# Design review: a nanobody against FliS

The target was the bacterial flagellar secretion chaperone FliS.

Target sequence: MFGGFGNRAAAYAKVSVETGVNTADPHKLILMLFDGALLQVRTAGIAIGNQDIPGKGTAISKAIEIIINGLKVSLDMNAGGELAQRLAALYDYMSERLLYANLHNSQPALDEVAGLLATLREAWAEIRSQVQPSAA

Starting nanobody, numbered sequentially: QVQLVESGGGMVQPGGSLRLSCAASGFMFDLYGMSWVRRAPGKGPEWVSTIWGLDDDTDYADSVKGRFTISRDNAKNTLYLQMNSLKPEDTALYYCAKHKNLLSPVLDYWGQGTQVTVSS

In silico complex, binder last:
């Protein structure tokens, strides 16, 4: 090897290949993330009831991943200011409550997060008619 | 630690078929989008296909639509690219790549690539 491949790994990660991929409707994508997170929180509750510790851990980890690496990251590009900061803090709070639920097998903590996600989902769904179509 | 290892490349005559595989580890495979990107001799990277996380919806470059099929097996953490009706212009080093987050097609990790050569 002539060298240089190690230094190029980071450059390949930033190659602008995204221009060939059309993003699906952003509003629909956010709804899918809310629904996915709700499913995982519900799955965790069922797993606790069945004493399925691996299933609980997996479901909670997936819920956190969707909230943090999906819902929270969507805020940085679409909103600024006070609302985005408040939503980011709320998503962080949900993640902390899910970690608590995992450690303590807490149905109340899961129910709290599910309620917050459902409330936000309904609010997001109601602004559907005002959301711009997916842009490239 | 994220690792992506491509395999299944080789030499094939025009009109032939190959199936590429990409073994993935170090992340929650089924939640993230995955892409195939190729680099032909003397050219820059070209996006080939994407499979999105959660719903497994798929997108293809116009140059491969109808000939290539992206899929994955979440139980095996393996991404596939079925390549049919291969043409000489499909000759390239093929990489699988992980999307940075659940929404964005920005790629943050790539494999070493597997060579596909289509020639008489």
């Amino acid at each position: 090897m002539f060298g240089g491949f190690g230094n190029r790994a980071a450059a390949y990660a930033k190659v602008s290949v995204e221009t060939g991929v059309n993003t699906a409707d952003p509003h629909k994508l956010i709804l899918m993330l809310f629904d996915g997170a709700l499913l995982q929180v519900r799955t965790a509750g069922i797993a606790i009831g069945n004493q399925d510790i691996p299933g609980k851990g997996t479901a909670i980890s997936k819920a956190i991943e969707i909230i943090i690496n999906g819902l929270k990251v969507s805020l940085d590009m679409n909103a600024g200011g006070e609302l985005a900061q408040r939503l980011a803090a709320l998503y962080d709070y949900m993640s902390e409550r899910l970690l608590y639920a995992n450690l303590h097998n807490s149905q109340p903590a899961l129910d709290e997060v599910a309620g917050l996600l459902a409330t936000l989902r309904e609010a997001w769904a109601e602004i559907r008619s005002q959301v711009q179509p997916s842009a490239a | 630690q994220v690792q992506l290892v491509e395999s299944g490349g080789g030499m094939v005559q025009p009109g032939g078929s190959l199936r590429l595989s990409c073994a993935a580890s170090g992340f929650m495979f089924d939640l993230y989008g995955m892409s195939w990107v190729r680099r032909a001799p003397g050219k820059g990277p070209e996006w080939v296909s994407t499979i999105w996380g959660l719903d497994d919806d798929t997108d293809y470059a116009d140059s491969v639509k109808g000939r290539f099929t992206i899929s994955r097996d979440n139980a095996k953490n393996t991404l596939y690219l079925q390549m049919n009706s291969l043409k000489p212009e499909d000759t390239a080093l093929y990489y699988c790549a992980k999307h940075k987050n659940l929404l964005s097609p920005v790629l943050d990790y790539w494999g070493q690539g597997t060579q596909v050569t289509v020639s008489s």

None of these binders was made or assayed, and all structures and outcomes are predictions.

## 1. Positions 28 and 31

The first variant changed the binder's CDR1, with M to E at position 28 and L to A at position 31. M28 had rested against target S61, K62 and E65, and L31 against target K62, E65 and I66. I'd call the pair a heavy loser for predicted binding. No reliable pose emerged, plausibly because hydrophobic cover on that helix was lost. The starting nanobody remained the working design.

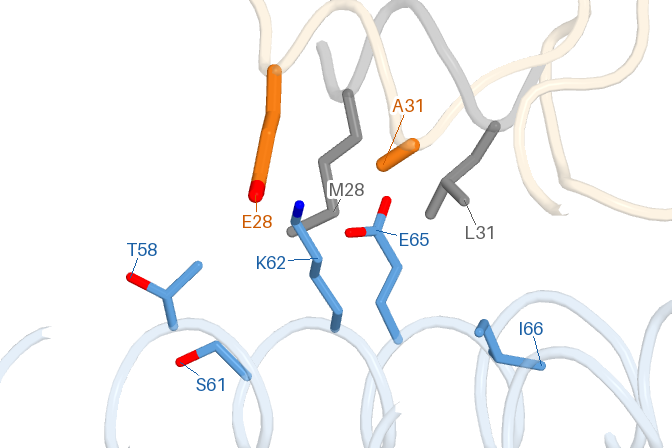
Binder M to E at position 28 and L to A at position 31, with old side chains gray, new ones orange, and target residues including K62, E65 and I66 blue. Dashes in these pictures mark polar contacts in a single prediction; the text goes by what most predictions agree on, which may be fewer bonds.

## 2. Positions 28 and 52

M to D at position 28 came with W to D at position 52, replacing contacts with the target's S61–E65 stretch and V21, respectively. Bearing these substitutions, the binder was predicted to bind less strongly. Its placement was uncertain, and both aspartates may have been too short and polar to pack well.

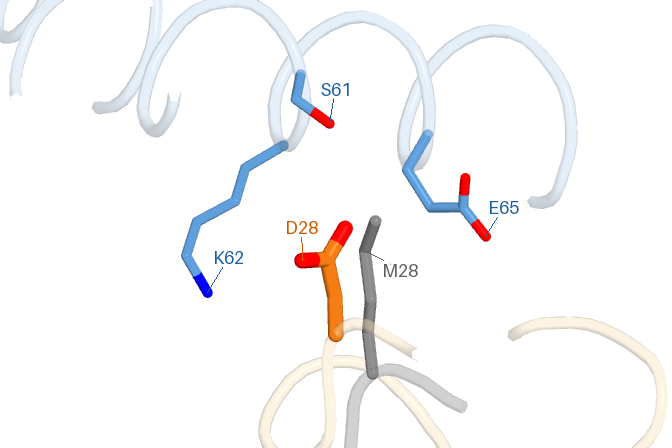
Binder M to D at position 28, beside target S61, K62 and E65.

## 3. Positions 28 and 32

M to K at position 28 accompanied Y to G at position 32. Both original residues touched target E65, Y32 with a hydrogen bond. For this variant, the modelled interface bound far worse. No dependable pose resulted, and losing the tyrosine's ring and hydroxyl probably contributed.

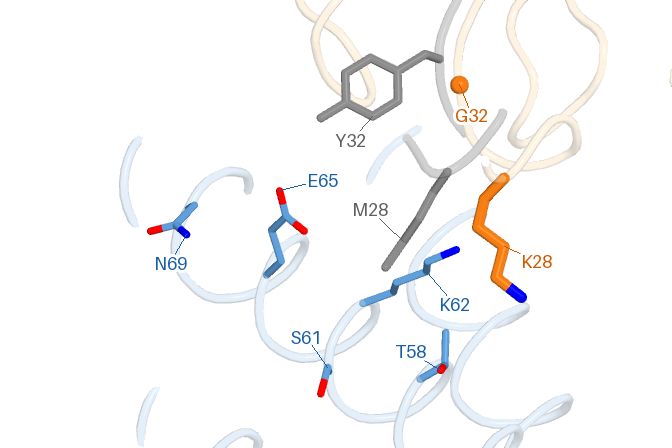
Binder M to K at position 28 and Y to G at position 32, near target K62 and E65.

## 4. Positions 52 and 106

This variant combined W to L at position 52 in CDR2 with V to E at position 106 in CDR3. W52 had leaned on target V21, while V106 had no stable partner. Predicted affinity stood above that of the working design, and both substitutions were kept. The binder shifted, but neither new residue held a steady contact, leaving the gain unexplained.

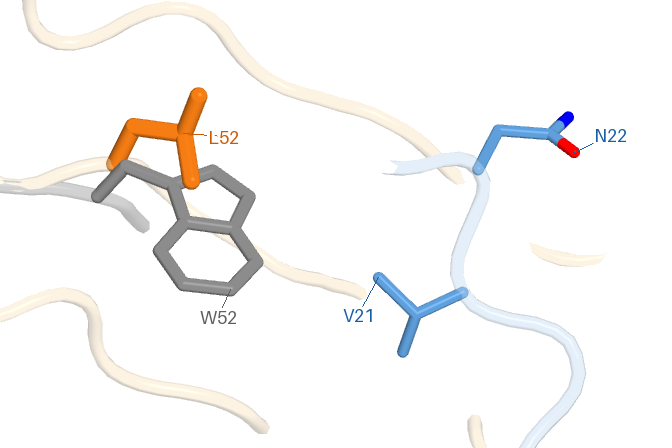
Binder W to L at position 52, near target V21 and N22.

## 5. Position 31

L to M at position 31 altered only the leucine nestled among target K62, E65 and I66. Predicted binding went down sharply. The binder could not be placed reliably, suggesting that this site needed leucine's branched shape as well as its hydrophobicity.

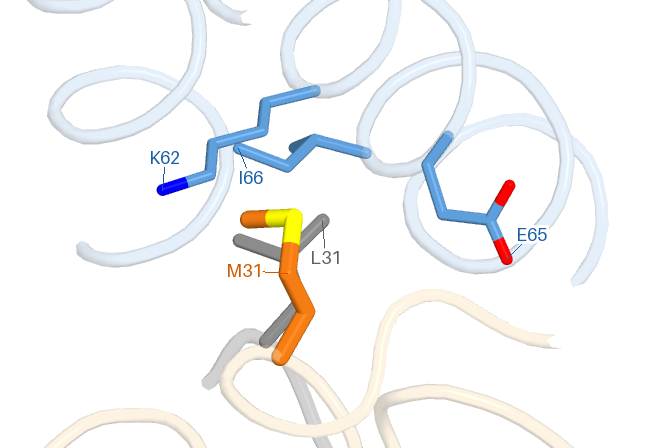
Binder L to M at position 31, among target K62, E65 and I66.

## 6. Position 109

Y to W at position 109 enlarged a CDR3 residue with no lasting target contact. With it in place, the binder roughly matched the working design in predicted binding, and it was not adopted. In a shifted pose, W109 met target G6 and binder D59 met target T23, apparently to little benefit.

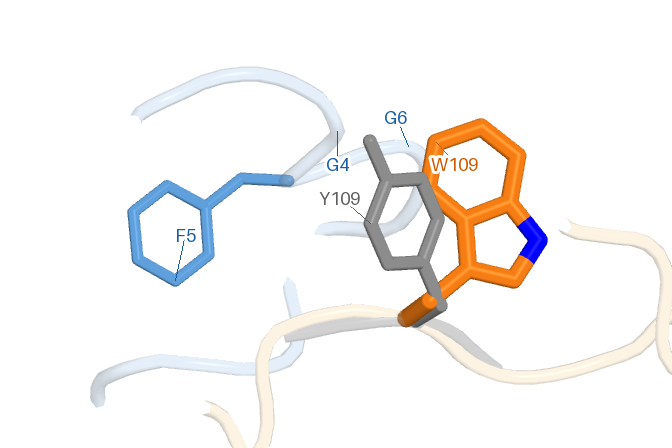
Binder Y to W at position 109, near target F5 and G6, with the old binder overlaid on the new pose.

## 7. Positions 30 and 102

D to S at position 30 was paired with L to I at position 102. D30 had formed a salt bridge with target K62. L102 had packed against target L33, I66 and N69, with a backbone hydrogen bond to N69. I'd call this variant a loser by a wide predicted margin. No trustworthy pose remained. The missing charge, isoleucine's branching near the backbone, or both could have been responsible.

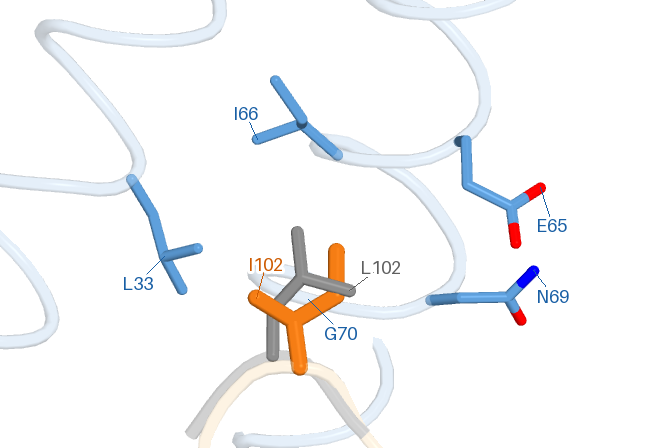
Binder L to I at position 102, beside target L33, I66 and N69.

## 8. Positions 28 and 32

M to S at position 28 and Y to R at position 32 replaced two residues lying against target E65. So substituted, the binder was expected to bind much less strongly. Its pose was unresolved. Arginine can pair with glutamate, but that seemingly could not replace the original packing.

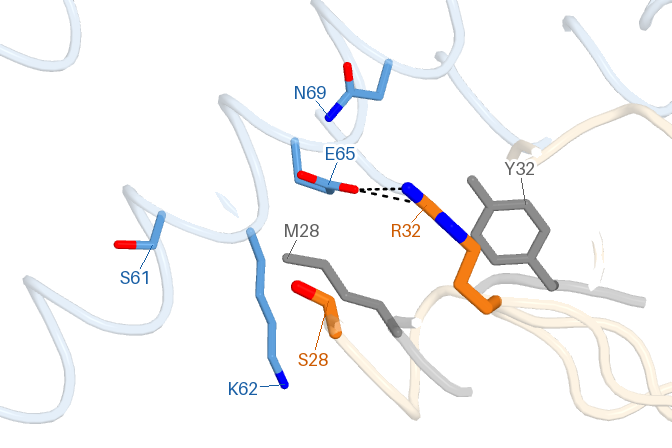
Binder M to S at position 28 and Y to R at position 32, near target S61 and E65.

## 9. Positions 32 and 108

Y to A at position 32 came with D to P at position 108. Y32 had hydrogen-bonded to target E65, whereas D108 only grazed target A13. The computed interface bound far worse. No convincing pose appeared. Alanine could not supply that bond, and proline may also have distorted CDR3.

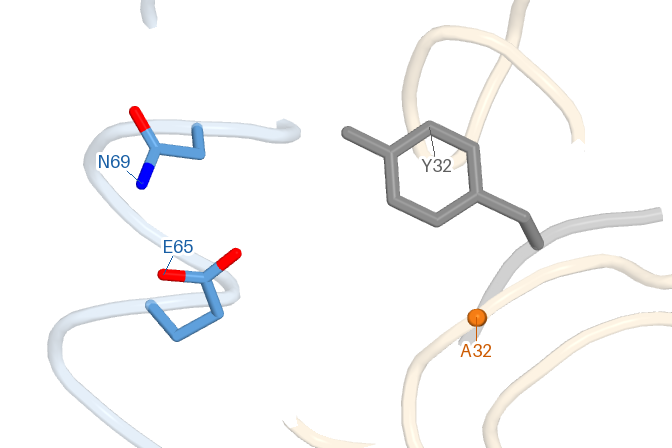
Binder Y to A at position 32, beside target E65 and N69.

## 10. Positions 32 and 59

Y to D at position 32 and D to Q at position 59 changed the hydrogen-bond partners of target E65 and N22, respectively. Predicted affinity stood far below that of the working design. Placement was unreliable. Repulsion from target E65 was possible, but loss of the tyrosine was the common thread at position 32.

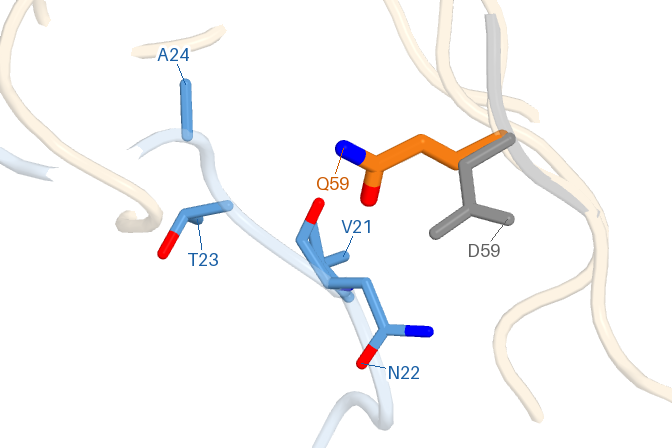
Binder D to Q at position 59, near target N22, with the variant overlaid on the earlier pose.

## 11. Positions 50 and 59

T to V at position 50 joined D to E at position 59. T50 had brushed target V21, and D59 had bonded to target N22. Modelled binding went down. Neither new residue kept a steady contact, and binder L103 left target S74 as the pose moved. Retaining the charge at position 59 was apparently insufficient.

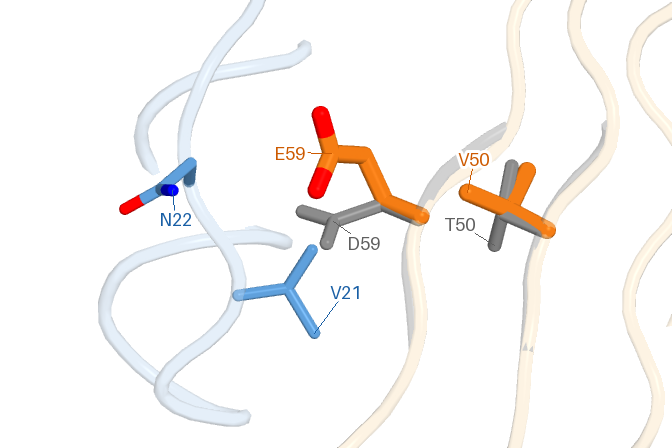
Binder T to V at position 50 and D to E at position 59, near target V21 and N22, with the old binder overlaid on the new pose.

## 12. Position 103

L to Y at position 103 replaced a CDR3 leucine touching target L33, S74 and M77. With tyrosine in place, the binder far outperformed the working design in predicted binding, and the substitution was carried forward. The pose shifted, setting Y103 against target I30 and S74, while binder W47 left target G20. The broader ring, with its polar tip, probably suited this partly hydrophobic, partly polar surface.

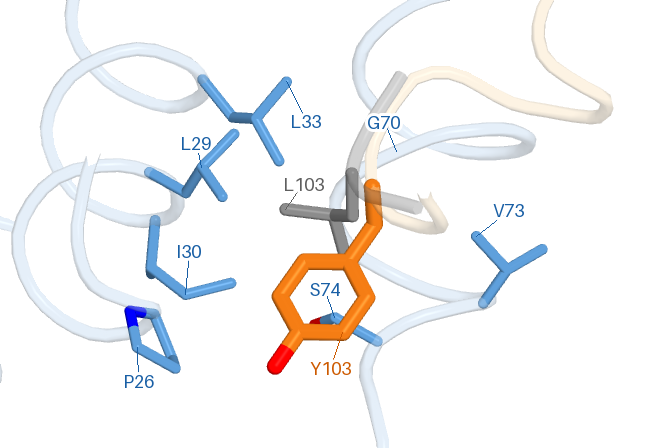
Binder L to Y at position 103, among target L29, I30, L33 and S74.

## 13. Positions 52 and 103

L to D at position 52 accompanied Y to F at position 103. L52 had skimmed target M32, and Y103 had contacted target I30 and S74. I'd call the combination a major loser for predicted binding. After a shift, F103 retained both partners and added target L29, while D52 grazed target V21. The cost could have come from the missing hydroxyl or the new charge.

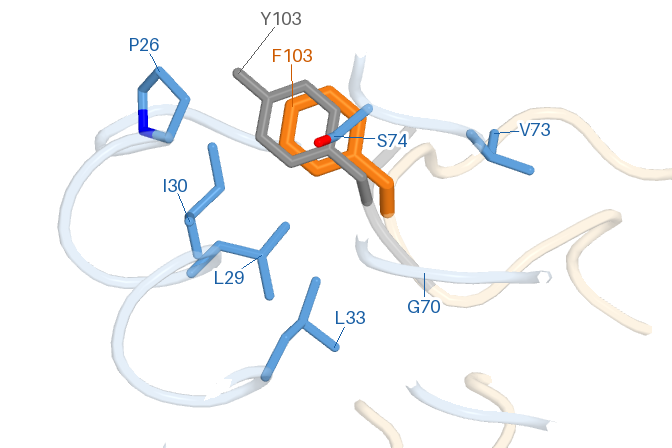
Binder Y to F at position 103, among target L29, I30 and S74.

## 14. Positions 55 and 59

D to L at both positions 55 and 59 replaced aspartates then touching target M32 and V21, respectively. The binder was predicted to bind with about unchanged strength, and neither substitution was kept. L55 met target M32 and L59 met target G20. The altered pose also brought binder W47, P105 and W110 against target G20, V21 and Y12, so extra contact alone seemed insufficient.

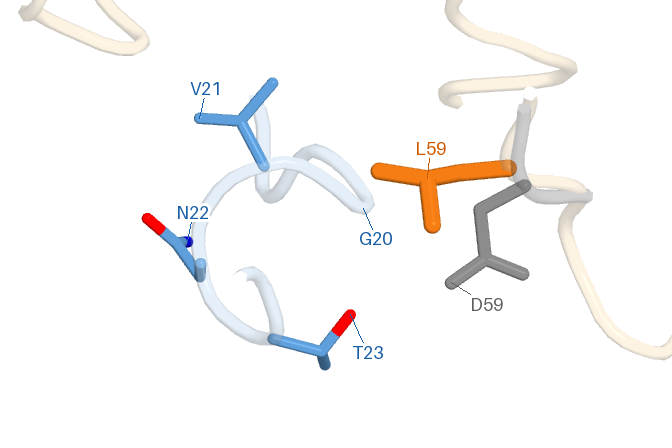
Binder D to L at position 59, near target G20 and V21.

## 15. Positions 56 and 58

D to G at position 56 and T to S at position 58 trimmed CDR2 residues lacking stable target contacts. The modelled interface bound better, and both entered the working design. As the binder moved, G56 lightly touched target M32, binder D55 lost that contact, and S58 remained unengaged. These contacts did not explain the gain, though glycine may have eased the loop's turn.

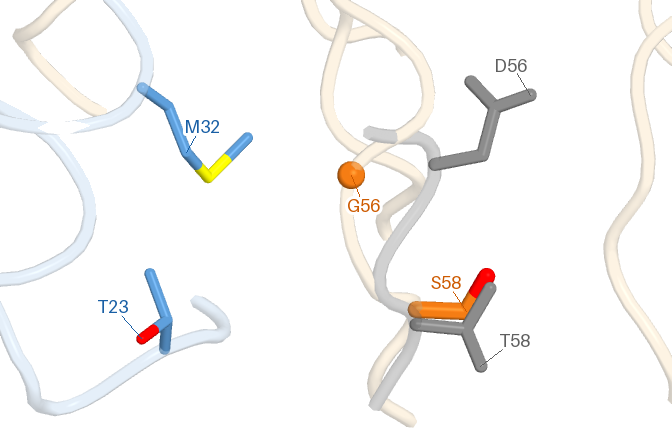
Binder D to G at position 56 and T to S at position 58, near target T23 and M32.

## 16. Positions 50 and 105

T to D at position 50 and P to N at position 105 changed residues that by then had no steady target partner. Predicted affinity stood about level with that of the working design, which was retained. The pose moved, but D50 only brushed target N22 and N105 stayed unengaged, consistent with peripheral roles.

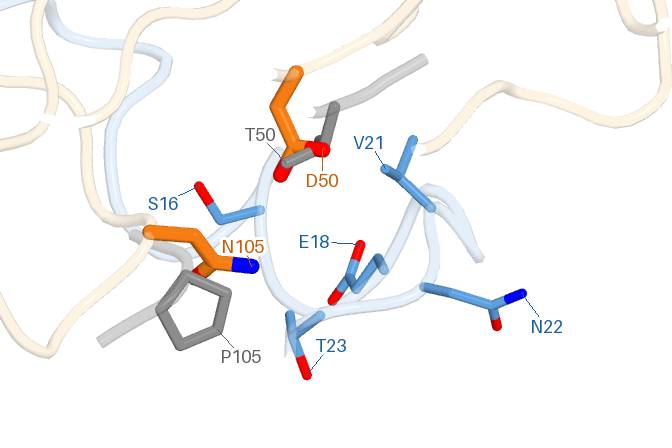
Binder T to D at position 50 and P to N at position 105, near target V21 and N22.

## 17. Positions 101 and 108

N to F at position 101 came with D to Y at position 108. N101 had lain against target N69 and V73, while D108 lacked a regular partner. Predicted binding dropped steeply. F101 kept both contacts, Y108 reached target K14, and binder W47 met target V17. However, binder Y103 traded target I30 and S74 for L33, suggesting that the added bulk displaced a valuable contact.

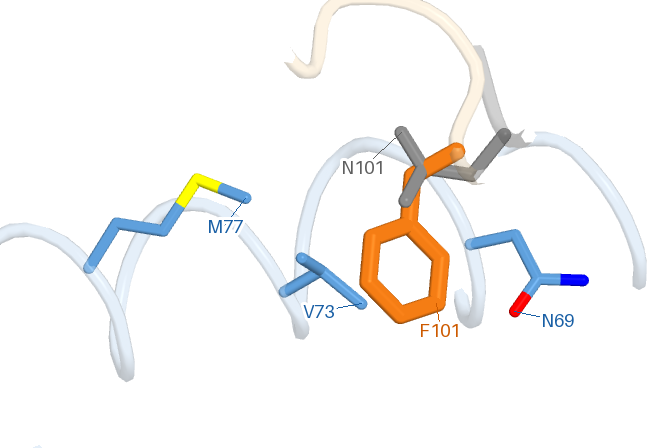
Binder N to F at position 101, beside target N69 and V73.

## 18. Positions 103 and 106

Y to L at position 103 and E to V at position 106 restored two starting residues. Y103 had covered target L29, I30 and S74, and E106 had no stable contact. With both reversions, the binder greatly underperformed the working design in predicted binding. In the shifted pose, L103 touched target L29, L33 and S74, and V106 grazed target S16. Losing the tyrosine was the likelier cause, given its earlier effect alone.

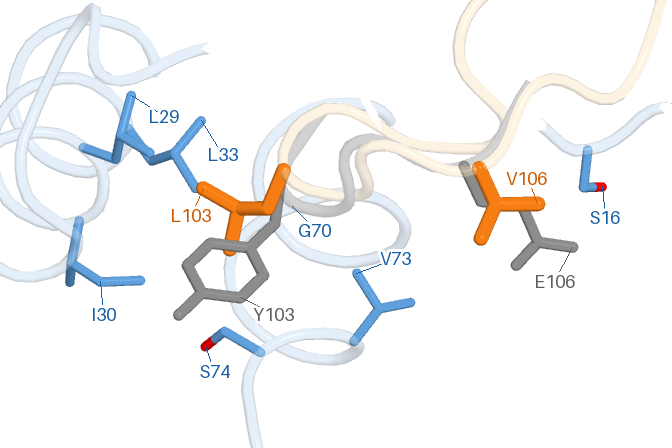
Binder Y to L at position 103 and E to V at position 106, with target S16, I30 and S74.

## What the predictions favored

Variant 15 was best overall, with predicted binding far above the start. It carried W to L at position 52, D to G at position 56, T to S at position 58, L to Y at position 103 and V to E at position 106.

Final sequence: QVQLVESGGGMVQPGGSLRLSCAASGFMFDLYGMSWVRRAPGKGPEWVSTILGLDGDSDYADSVKGRFTISRDNAKNTLYLQMNSLKPEDTALYYCAKHKNLYSPELDYWGQGTQVTVSS

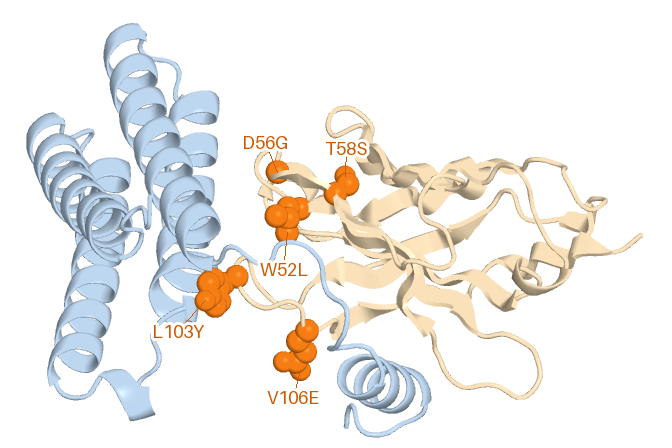
The final complex, with the target pale blue, the binder pale orange and side chains differing from the start as orange spheres.

The final interface was confidently modelled. Against the target's S61–I66 stretch, the predictions favored the original CDR1: hydrophobic M28, branched L31, acidic D30 opposite target K62, and aromatic Y32 bonding to target E65. Of these, only L31 was varied alone.

In CDR3, they favored compact N101 beside target V73, L102 against target L33, I66 and N69, and especially tyrosine at position 103 over target L29, I30 and S74. Elsewhere, binder L54 covered target M32 and L33, and binder D57 formed a salt bridge with target K28. Binder W47, L107 and W110 supplied hydrophobic contact at target G20 and V17. These supporting positions were never varied.

The predictions argued against disturbing the CDR1 contacts or replacing Y103. Aspartate at binder position 52, isoleucine at 102 and aromatics at 101 and 108 also warranted caution, although each appeared only in paired substitutions.